# Recognition of a DUF2218 domain by a nanobody

The surface covered by this nanobody combines helices, a strand and adjoining loops, and consists of nonpolar side chains bordered by charged ones. It belongs to a DUF2218 domain-containing protein from Microbacteriaceae. All structures and binding outcomes described here are computational estimates, and none has been measured.

Target sequence: MLALTATVRPTDSSLPLVLLRERLHRFEHVPVAPNRTMVLIQGVGRVLVRDEVTTLRLDAVARYEDMLDTIRAVITKEVAGSVLPESRDGLTLTWERPHTVPVELR

Starting nanobody sequence: QVQLQESGGGLVQAGGSLRLSCAASGSILDVYFMTWYRQAPGKQREWVATMLPSGLKNYASSVEGRFTLSRDNAKNTVYLQMNSLKPEDTAVYYCNLRTSSRDYWGQGTQVTVSS

Here is the predicted structure of the unmutated complex.
């Protein structure tokens, strides 16, 4: 199991973060806890979405690097699509390789 | 707007082969995945196969080695070659196309495998 973690923060208002959550819910998903949703990408991997008031943390897991790279590309495009054209409201997206994964992904 | 049309289903004896097609009728920009699902009567929809943007193909364990994805970019069509068919492969097969903003589904094509 390979993993990547995204941290998404608003630069100004929280509107782009709300839009991002709505876009992620267009994928197959199930709630797994308060403020935690499992996004399922059949044949690719899974993304645990952790809603932390002023941030979203996205923990992606997949079997192979190509699959994980695909999830990274998908999330990157969904983040970009959550920012309105010509708006000062934006999102920052950072990626890291986690040492451990949340228990929901094991 | 994109519409998907599945074709190639039918009745076949166990051990036989079919090739399903999923043809897109509109411009496909930013395609993330092309996926096949199937659903037998009274059962939940089951994932069958996914084609990634890299061209990597992934299959459910129940069909791996028997089913093969391919794509004809000139025709905007994805194919599912199904070999060594078994009665348990009997289902309606659905094509799914995921883009950044939308999820497109075909109407399905019936595959019936007789023993």

Residues are numbered sequentially along each chain, without an antibody numbering scheme. In the starting model, the binder's CDR1 residues Tyr32 and Phe33 cover the target's Phe27, Ile41, Val44, Thr70, Val74 and Lys77. CDR2 lies over target Met67 and Thr70, and its Thr50 and Asn58 hydrogen-bond to the backbone of target Gln42 and Gly43, a loop that framework residues also touch. CDR3 reaches target Arg23, Arg26 and Phe27. All mutations are in the binder, and each design is compared with its parent, the best design up to that point.

(1) R102G is predicted to be beneficial. Neither arginine nor glycine at this CDR3 position touches the target steadily. Elsewhere, binder Phe33 loses contact with target Thr70 and Val74, and binder Leu52 with target Val44, so the contacts do not explain the gain. This design becomes the parent.

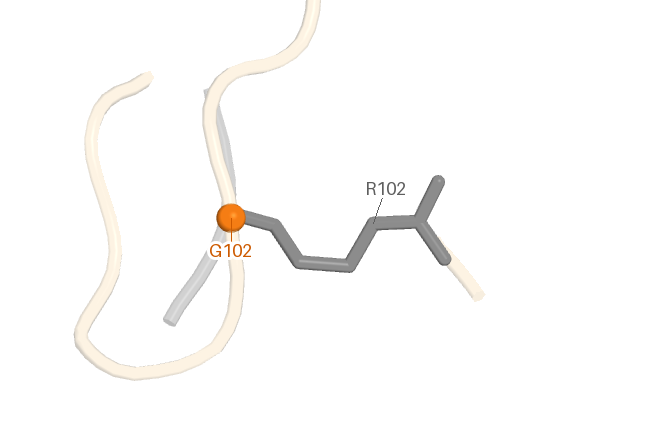
R102G, with the old side chain in gray and the new in orange; target residues, blue in these close-ups, are too distant to be drawn here. In every panel, a dashed line is a polar contact in that particular model; the text counts only contacts that most of the models share.

(2) Y32W+F33T is predicted to be strongly deleterious, and no reliable complex is obtained. In the parent, Tyr32 rests on the target's Phe27, Val74 and Lys77 and hydrogen-bonds to Glu78, while Phe33 touches target Ile41. Tryptophan may be too bulky, or threonine too short, but the two effects cannot be separated. The parent is retained.

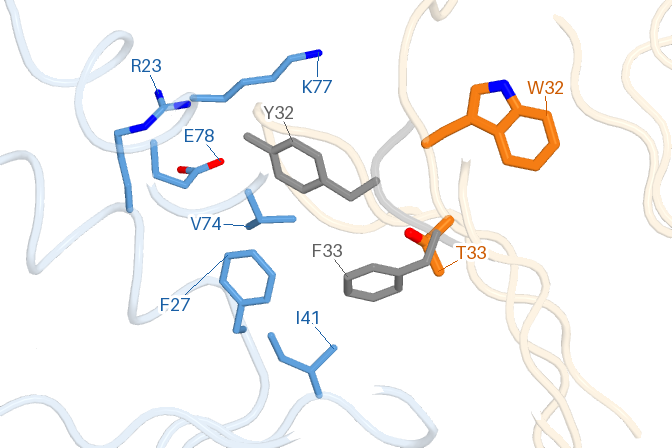
Y32W+F33T superposed on the parent's pose, near target Phe27, Ile41, Val74, Lys77 and Glu78.

(3) D103Y is predicted to be strongly deleterious. The model no longer settles on a binding mode, although the parent's Asp103, in CDR3, has no persistent target contact to lose. It does lie near target Arg26, where a small acid may be better accommodated than a large ring. The mutation is discarded.

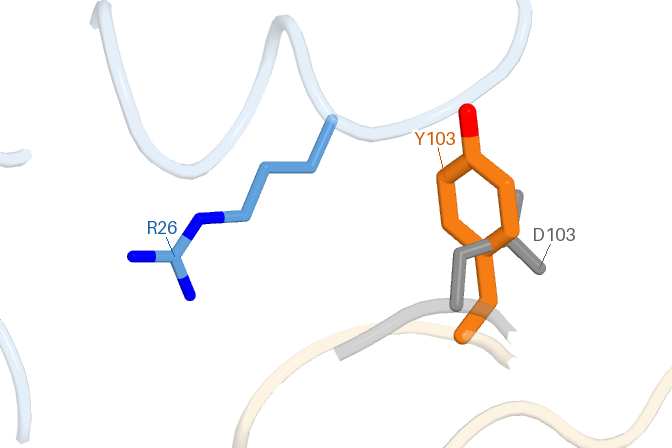
D103Y superposed on the parent's pose, near target Arg26.

(4) For L56Q+S100D, the predicted effect is strongly deleterious, with the binder's placement left uncertain. The parent's Leu56, in CDR2, lies against target Asp66 and Met67, and the backbone of its Ser100, in CDR3, hydrogen-bonds to target Arg23. Glutamine makes the first site more polar and aspartate adds a charge at the second. Either could be responsible, and neither is kept.

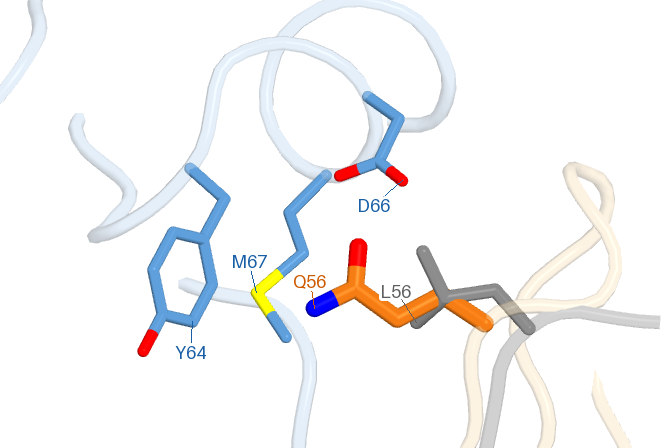
L56Q superposed on the parent's pose, beside target Tyr64, Asp66 and Met67.

(5) L56K+R98K is predicted to be strongly deleterious and gives no dependable complex. Lysine replaces both the leucine beside target Asp66 and Met67 and the CDR3 arginine that touches target Phe27 and hydrogen-bonds to the backbone of Arg26. A positive charge placed near Asp66 is evidently not enough in this combination. The parent is unchanged.

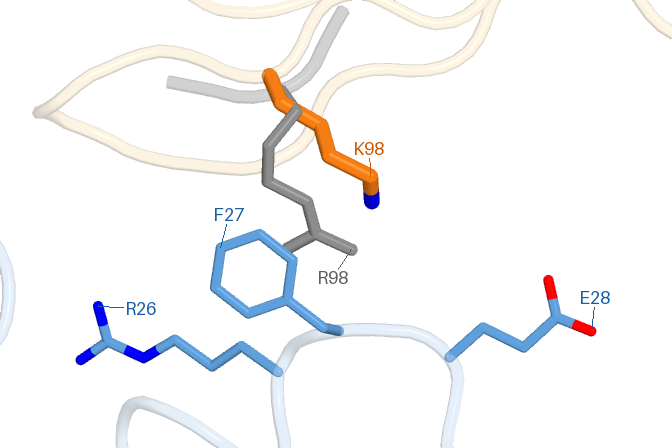
R98K superposed on the parent's pose, near target Arg26, Phe27 and Glu28.

(6) L56R+R98L is predicted to be beneficial. Arg56 preserves leucine's contacts with target Asp66 and Met67, extends to Tyr64 and forms a salt bridge with Asp66. Leu98 stays against target Phe27 but gives up the hydrogen bond to Arg26. Nearby, binder Ser54 gains contact with Asp66, while binder Asn58 leaves Met67. Arginine plausibly suits this site by combining a long packing surface with a complementary charge, although the gain belongs to the pair. Both mutations enter the parent.

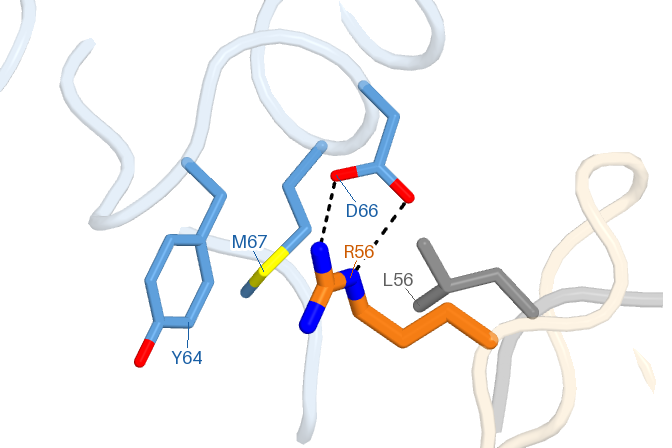
L56R beside target Tyr64, Asp66 and Met67.

(7) Y32I+R56N is predicted to be strongly deleterious, and the docking becomes unreliable. Isoleucine removes the ring that lies on target Val74 and Lys77, while the short, neutral asparagine cannot reproduce arginine's salt bridge to target Asp66. This design alone does not show which matters more. The parent stands.

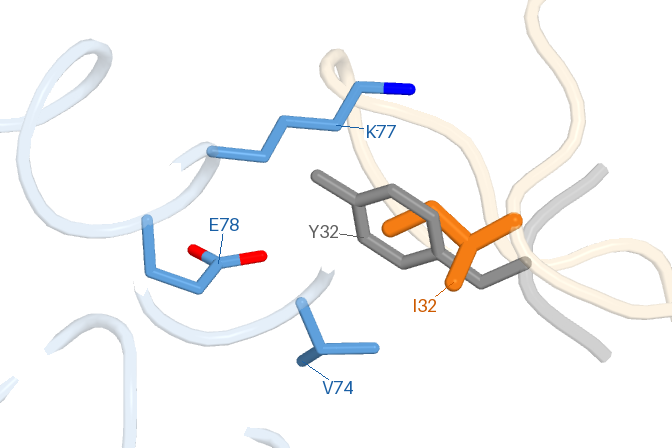
Y32I near target Val74, Lys77 and Glu78.

(8) The single mutation Y32Q is predicted to be deleterious. Glutamine touches the same target residues as tyrosine, Val74 and Lys77, so the contacts offer no direct explanation. A polar amide may be a poorer partner for valine and the hydrocarbon stem of lysine. Tyr32 is retained.

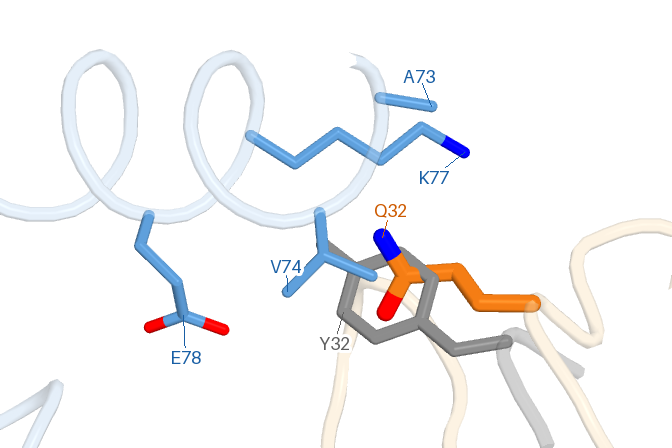
Y32Q beside target Ala73, Val74, Lys77 and Glu78.

(9) Y32I on its own is predicted to be beneficial. Isoleucine keeps the contact with target Lys77 and exchanges Val74 for Ala73, suggesting that a compact aliphatic group fits this helix well. Elsewhere, binder Leu52 gains contact with target Thr70 and binder Asn58 with target Gly43, and binder Asp103 forms a salt bridge to target Arg26. Design 7 differs from this one only by R56N, which identifies that mutation as the cause of its predicted loss. Ile32 is carried forward.

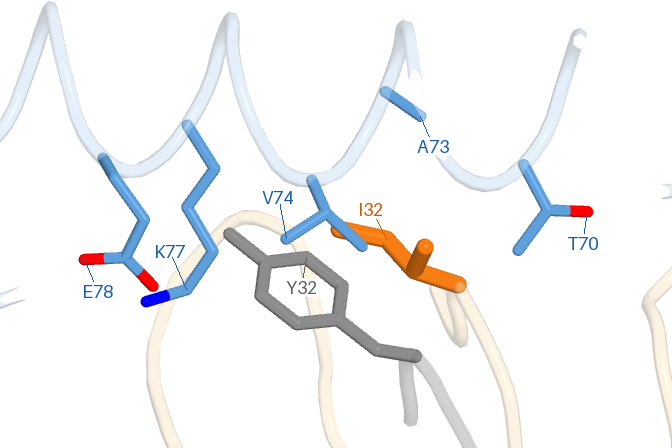
Y32I beside target Thr70, Ala73, Val74, Lys77 and Glu78.

(10) The predicted effect of V31I+F33M is beneficial. CDR1 position 31 has no stable target contact before or after. Met33 retains phenylalanine's contacts with target Ile41, Val44 and Thr70 but not with Val74. Binder Leu98 also loses target Phe27 and Val74, and binder Thr50 no longer packs against target Gly43. Flexible methionine may conform better to the patch between strand and helix, but the contacts show no evident gain and neither mutation is isolated. This design becomes the parent.

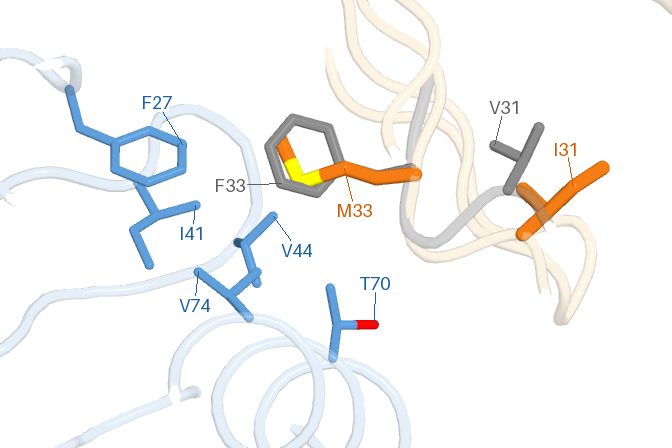
V31I+F33M, with target Phe27, Ile41, Val44, Thr70 and Val74.

(11) I32V is predicted to be deleterious. Valine touches target Ala73 and Val74 but loses isoleucine's contact with Lys77, and binder Leu52 separates from target Asp66. A side chain shorter by one carbon appears to cover this part of the helix less well. Ile32 remains.

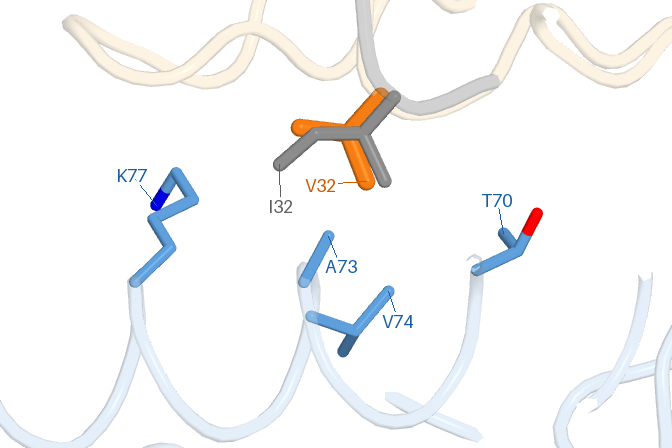
I32V beside target Thr70, Ala73, Val74 and Lys77.

(12) I31V+M33P is predicted to be strongly deleterious. Val31 only grazes target Ala73, while Pro33 touches Thr70 and Val74 and abandons the strand residues Ile41 and Val44. The binder shifts: its Ser100 gains hydrogen bonds to target Arg23 and Glu78, but the Asp103 salt bridge is lost, as are the contacts of Ile32 with target Ala73 and Leu98 with target Lys77. Because earlier parents carried Val31, the short, rigid proline is the likelier cause. Neither mutation is adopted.

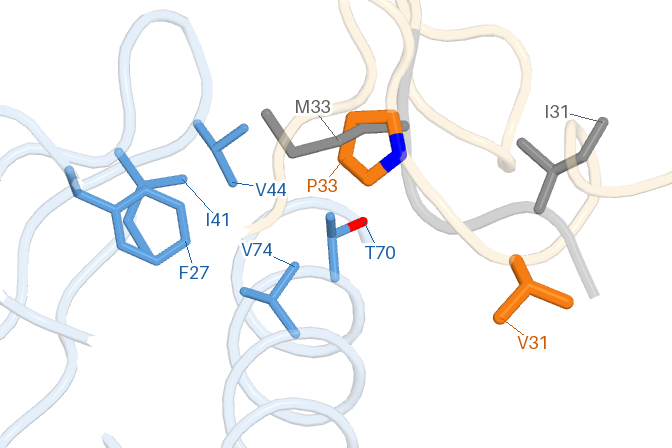
I31V+M33P, with target Phe27, Ile41, Val44, Thr70 and Val74.

(13) L52M+R56S is predicted to be strongly deleterious. Met52 keeps leucine's contacts with target Met67 and Thr70 and trades Asp66 for Val44. Ser56 hydrogen-bonds to Asp66 but lacks arginine's charge and its packing on target Tyr64 and Met67. Binder Met33 also loses Val44, and Asp103 its salt bridge. The result resembles that of R56N, suggesting that a short polar residue is inadequate at position 56, though L52M may contribute. The parent is kept.

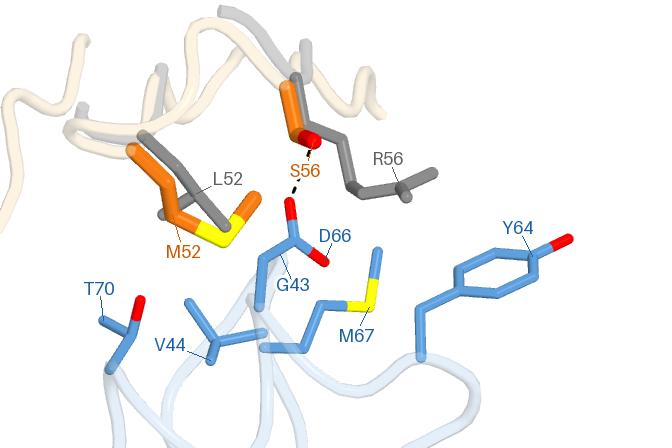
L52M+R56S, with target Val44, Tyr64, Asp66, Met67 and Thr70.

(14) For I32F+D103S, the prediction is deleterious. Phe32 adds target Val74 to isoleucine's contacts with Ala73 and Lys77, while Ser103 gives up the salt bridge to target Arg26. Binder Met33 loses target Val44 and Thr70, and binder Leu98 moves from target Lys77 to Phe27. Either mutation could account for the decline, and both are discarded.

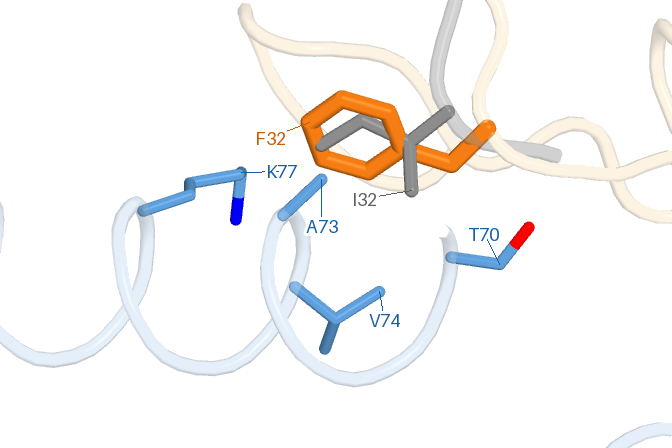
I32F beside target Thr70, Ala73, Val74 and Lys77.

(15) I32F alone is predicted to be deleterious. The ring again spans target Ala73, Val74 and Lys77, and binder Leu98 gains Val74, but binder Met33 loses target Thr70. The larger residue may disturb its neighbor's fit. This mutation could by itself explain design 14, leaving the cost of D103S uncertain. Ile32 is retained.

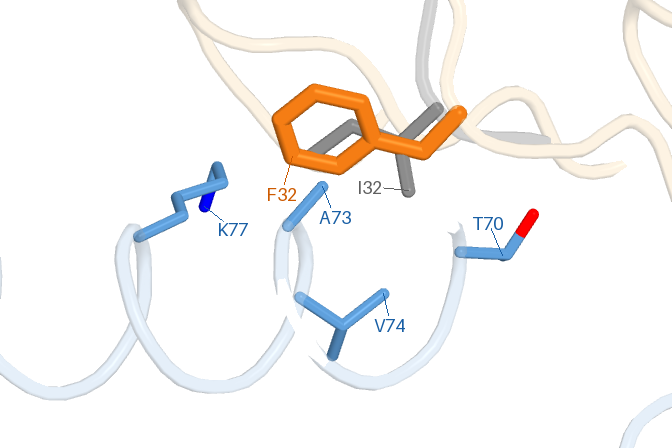
I32F as a single mutation, with target Thr70, Ala73, Val74 and Lys77.

(16) I32D+R56E is predicted to be strongly deleterious, with no well-defined binding mode. Aspartate puts a charge where isoleucine packs against target Ala73 and Lys77, and glutamate turns the attraction to target Asp66 into a likely repulsion. Both are plausible liabilities, even with Lys77 available to pair with the aspartate. The parent is unchanged.

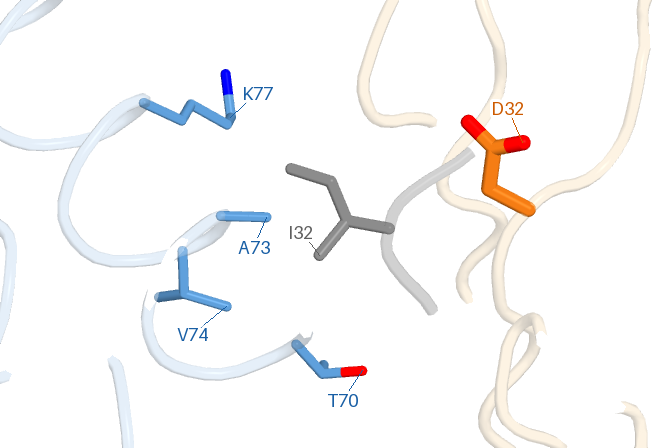
I32D superposed on the parent's pose, near target Thr70, Ala73, Val74 and Lys77.

(17) I32F+M33L is predicted to be deleterious. Phe32 covers target Ala73, Val74 and Lys77 as before, and Leu33 keeps Val44 and Thr70 but falls short of Ile41. Binder Leu52 moves from target Asp66 to Val44, and binder Leu98 from target Lys77 to Phe27 and Val74. Leucine does not rescue I32F, and its own effect is unresolved. Neither mutation is kept.

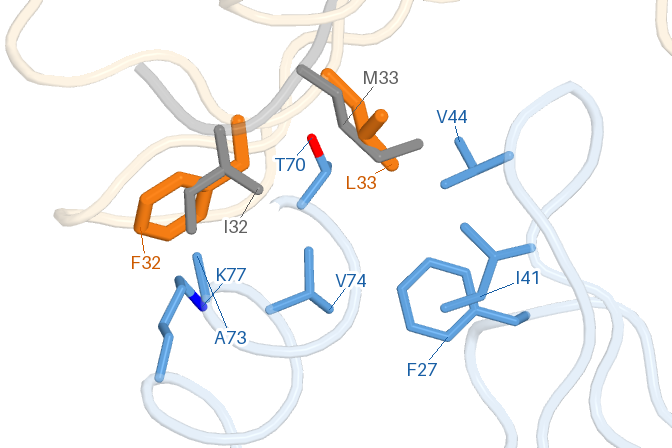
I32F+M33L, with target Ile41, Val44, Thr70, Ala73, Val74 and Lys77.

(18) S101Y is predicted to be neutral. The CDR3 serine only brushes target Lys77, and tyrosine finds no lasting partner. The position presumably lies far enough outside the interface to accept a ring without profiting from it. Ser101 stays.

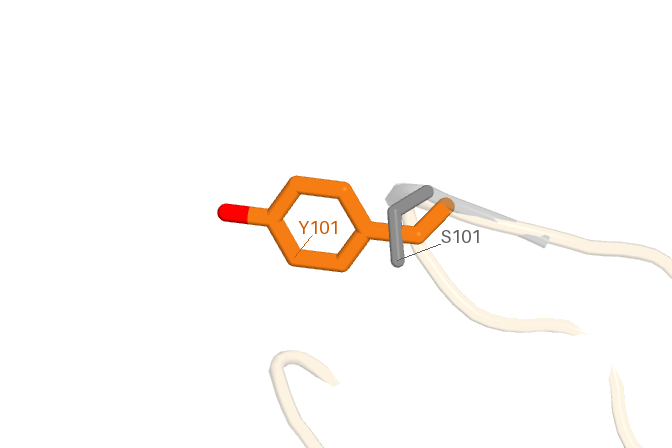
S101Y, with no target residue near enough to be drawn.

(19) D103L is predicted to be strongly deleterious. Leucine touches target Arg26 but cannot form aspartate's salt bridge. Binder Leu98 gains target Val74, while binder Met33 loses target Thr70. Tyrosine was also poorly tolerated, before the bridge appeared, whereas the design carrying serine fared less badly. Added hydrophobic bulk may therefore matter along with the lost charge. Asp103 is retained.

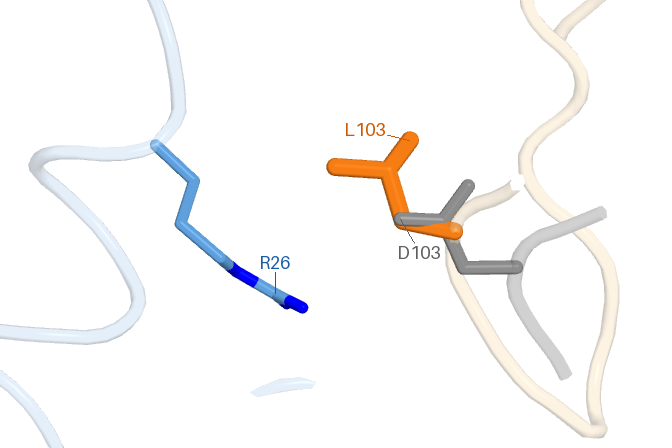
D103L beside target Arg26.

The best design overall is design 10, which carries V31I+Y32I+F33M+L56R+R98L+R102G. It has a confidently modelled interface and is predicted to bind much better than the starting nanobody.

Final nanobody sequence: QVQLQESGGGLVQAGGSLRLSCAASGSILDIIMMTWYRQAPGKQREWVATMLPSGRKNYASSVEGRFTLSRDNAKNTVYLQMNSLKPEDTAVYYCNLLTSSGDYWGQGTQVTVSS

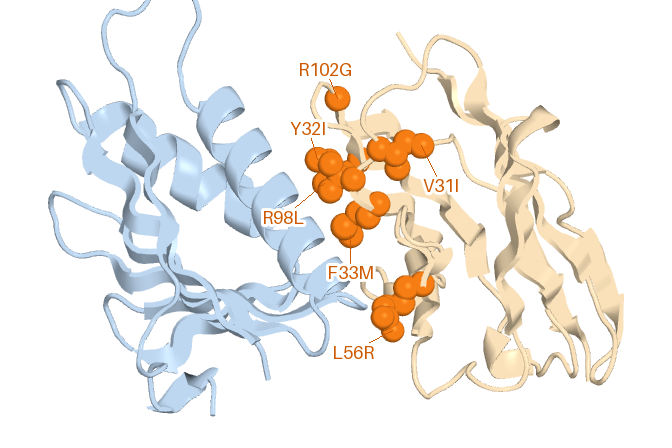
The final complex, with the target in pale blue, the binder in pale orange and the side chains that differ from the start as orange spheres.

Against this target, the predictions favor nonpolar CDR1 side chains flanked by complementary charges. Binder position 32 is best served by isoleucine on target Ala73 and Lys77, with valine, glutamine, phenylalanine and tyrosine all less favorable. Position 33 appears to need a hydrophobic residue long enough to span target Ile41, Val44 and Thr70, as methionine does. On one flank, binder Arg56 packs on target Tyr64 and Met67 and pairs with Asp66. On the other, binder Asp103 pairs with target Arg26.

The binder's Leu52, Ser54 and Leu98 complete the helical contacts, while its Trp47, Thr50 and Asn58 hold the target's Gln42–Gly43 loop, though none of these was tested individually. Gly102 is favored for reasons the contacts do not reveal. The predictions argue against bulky hydrophobic residues at 103 and asparagine at 56 and, less directly, against serine or glutamate at 56 and proline at 33. They favor the fit of each side chain over simply touching more of the target.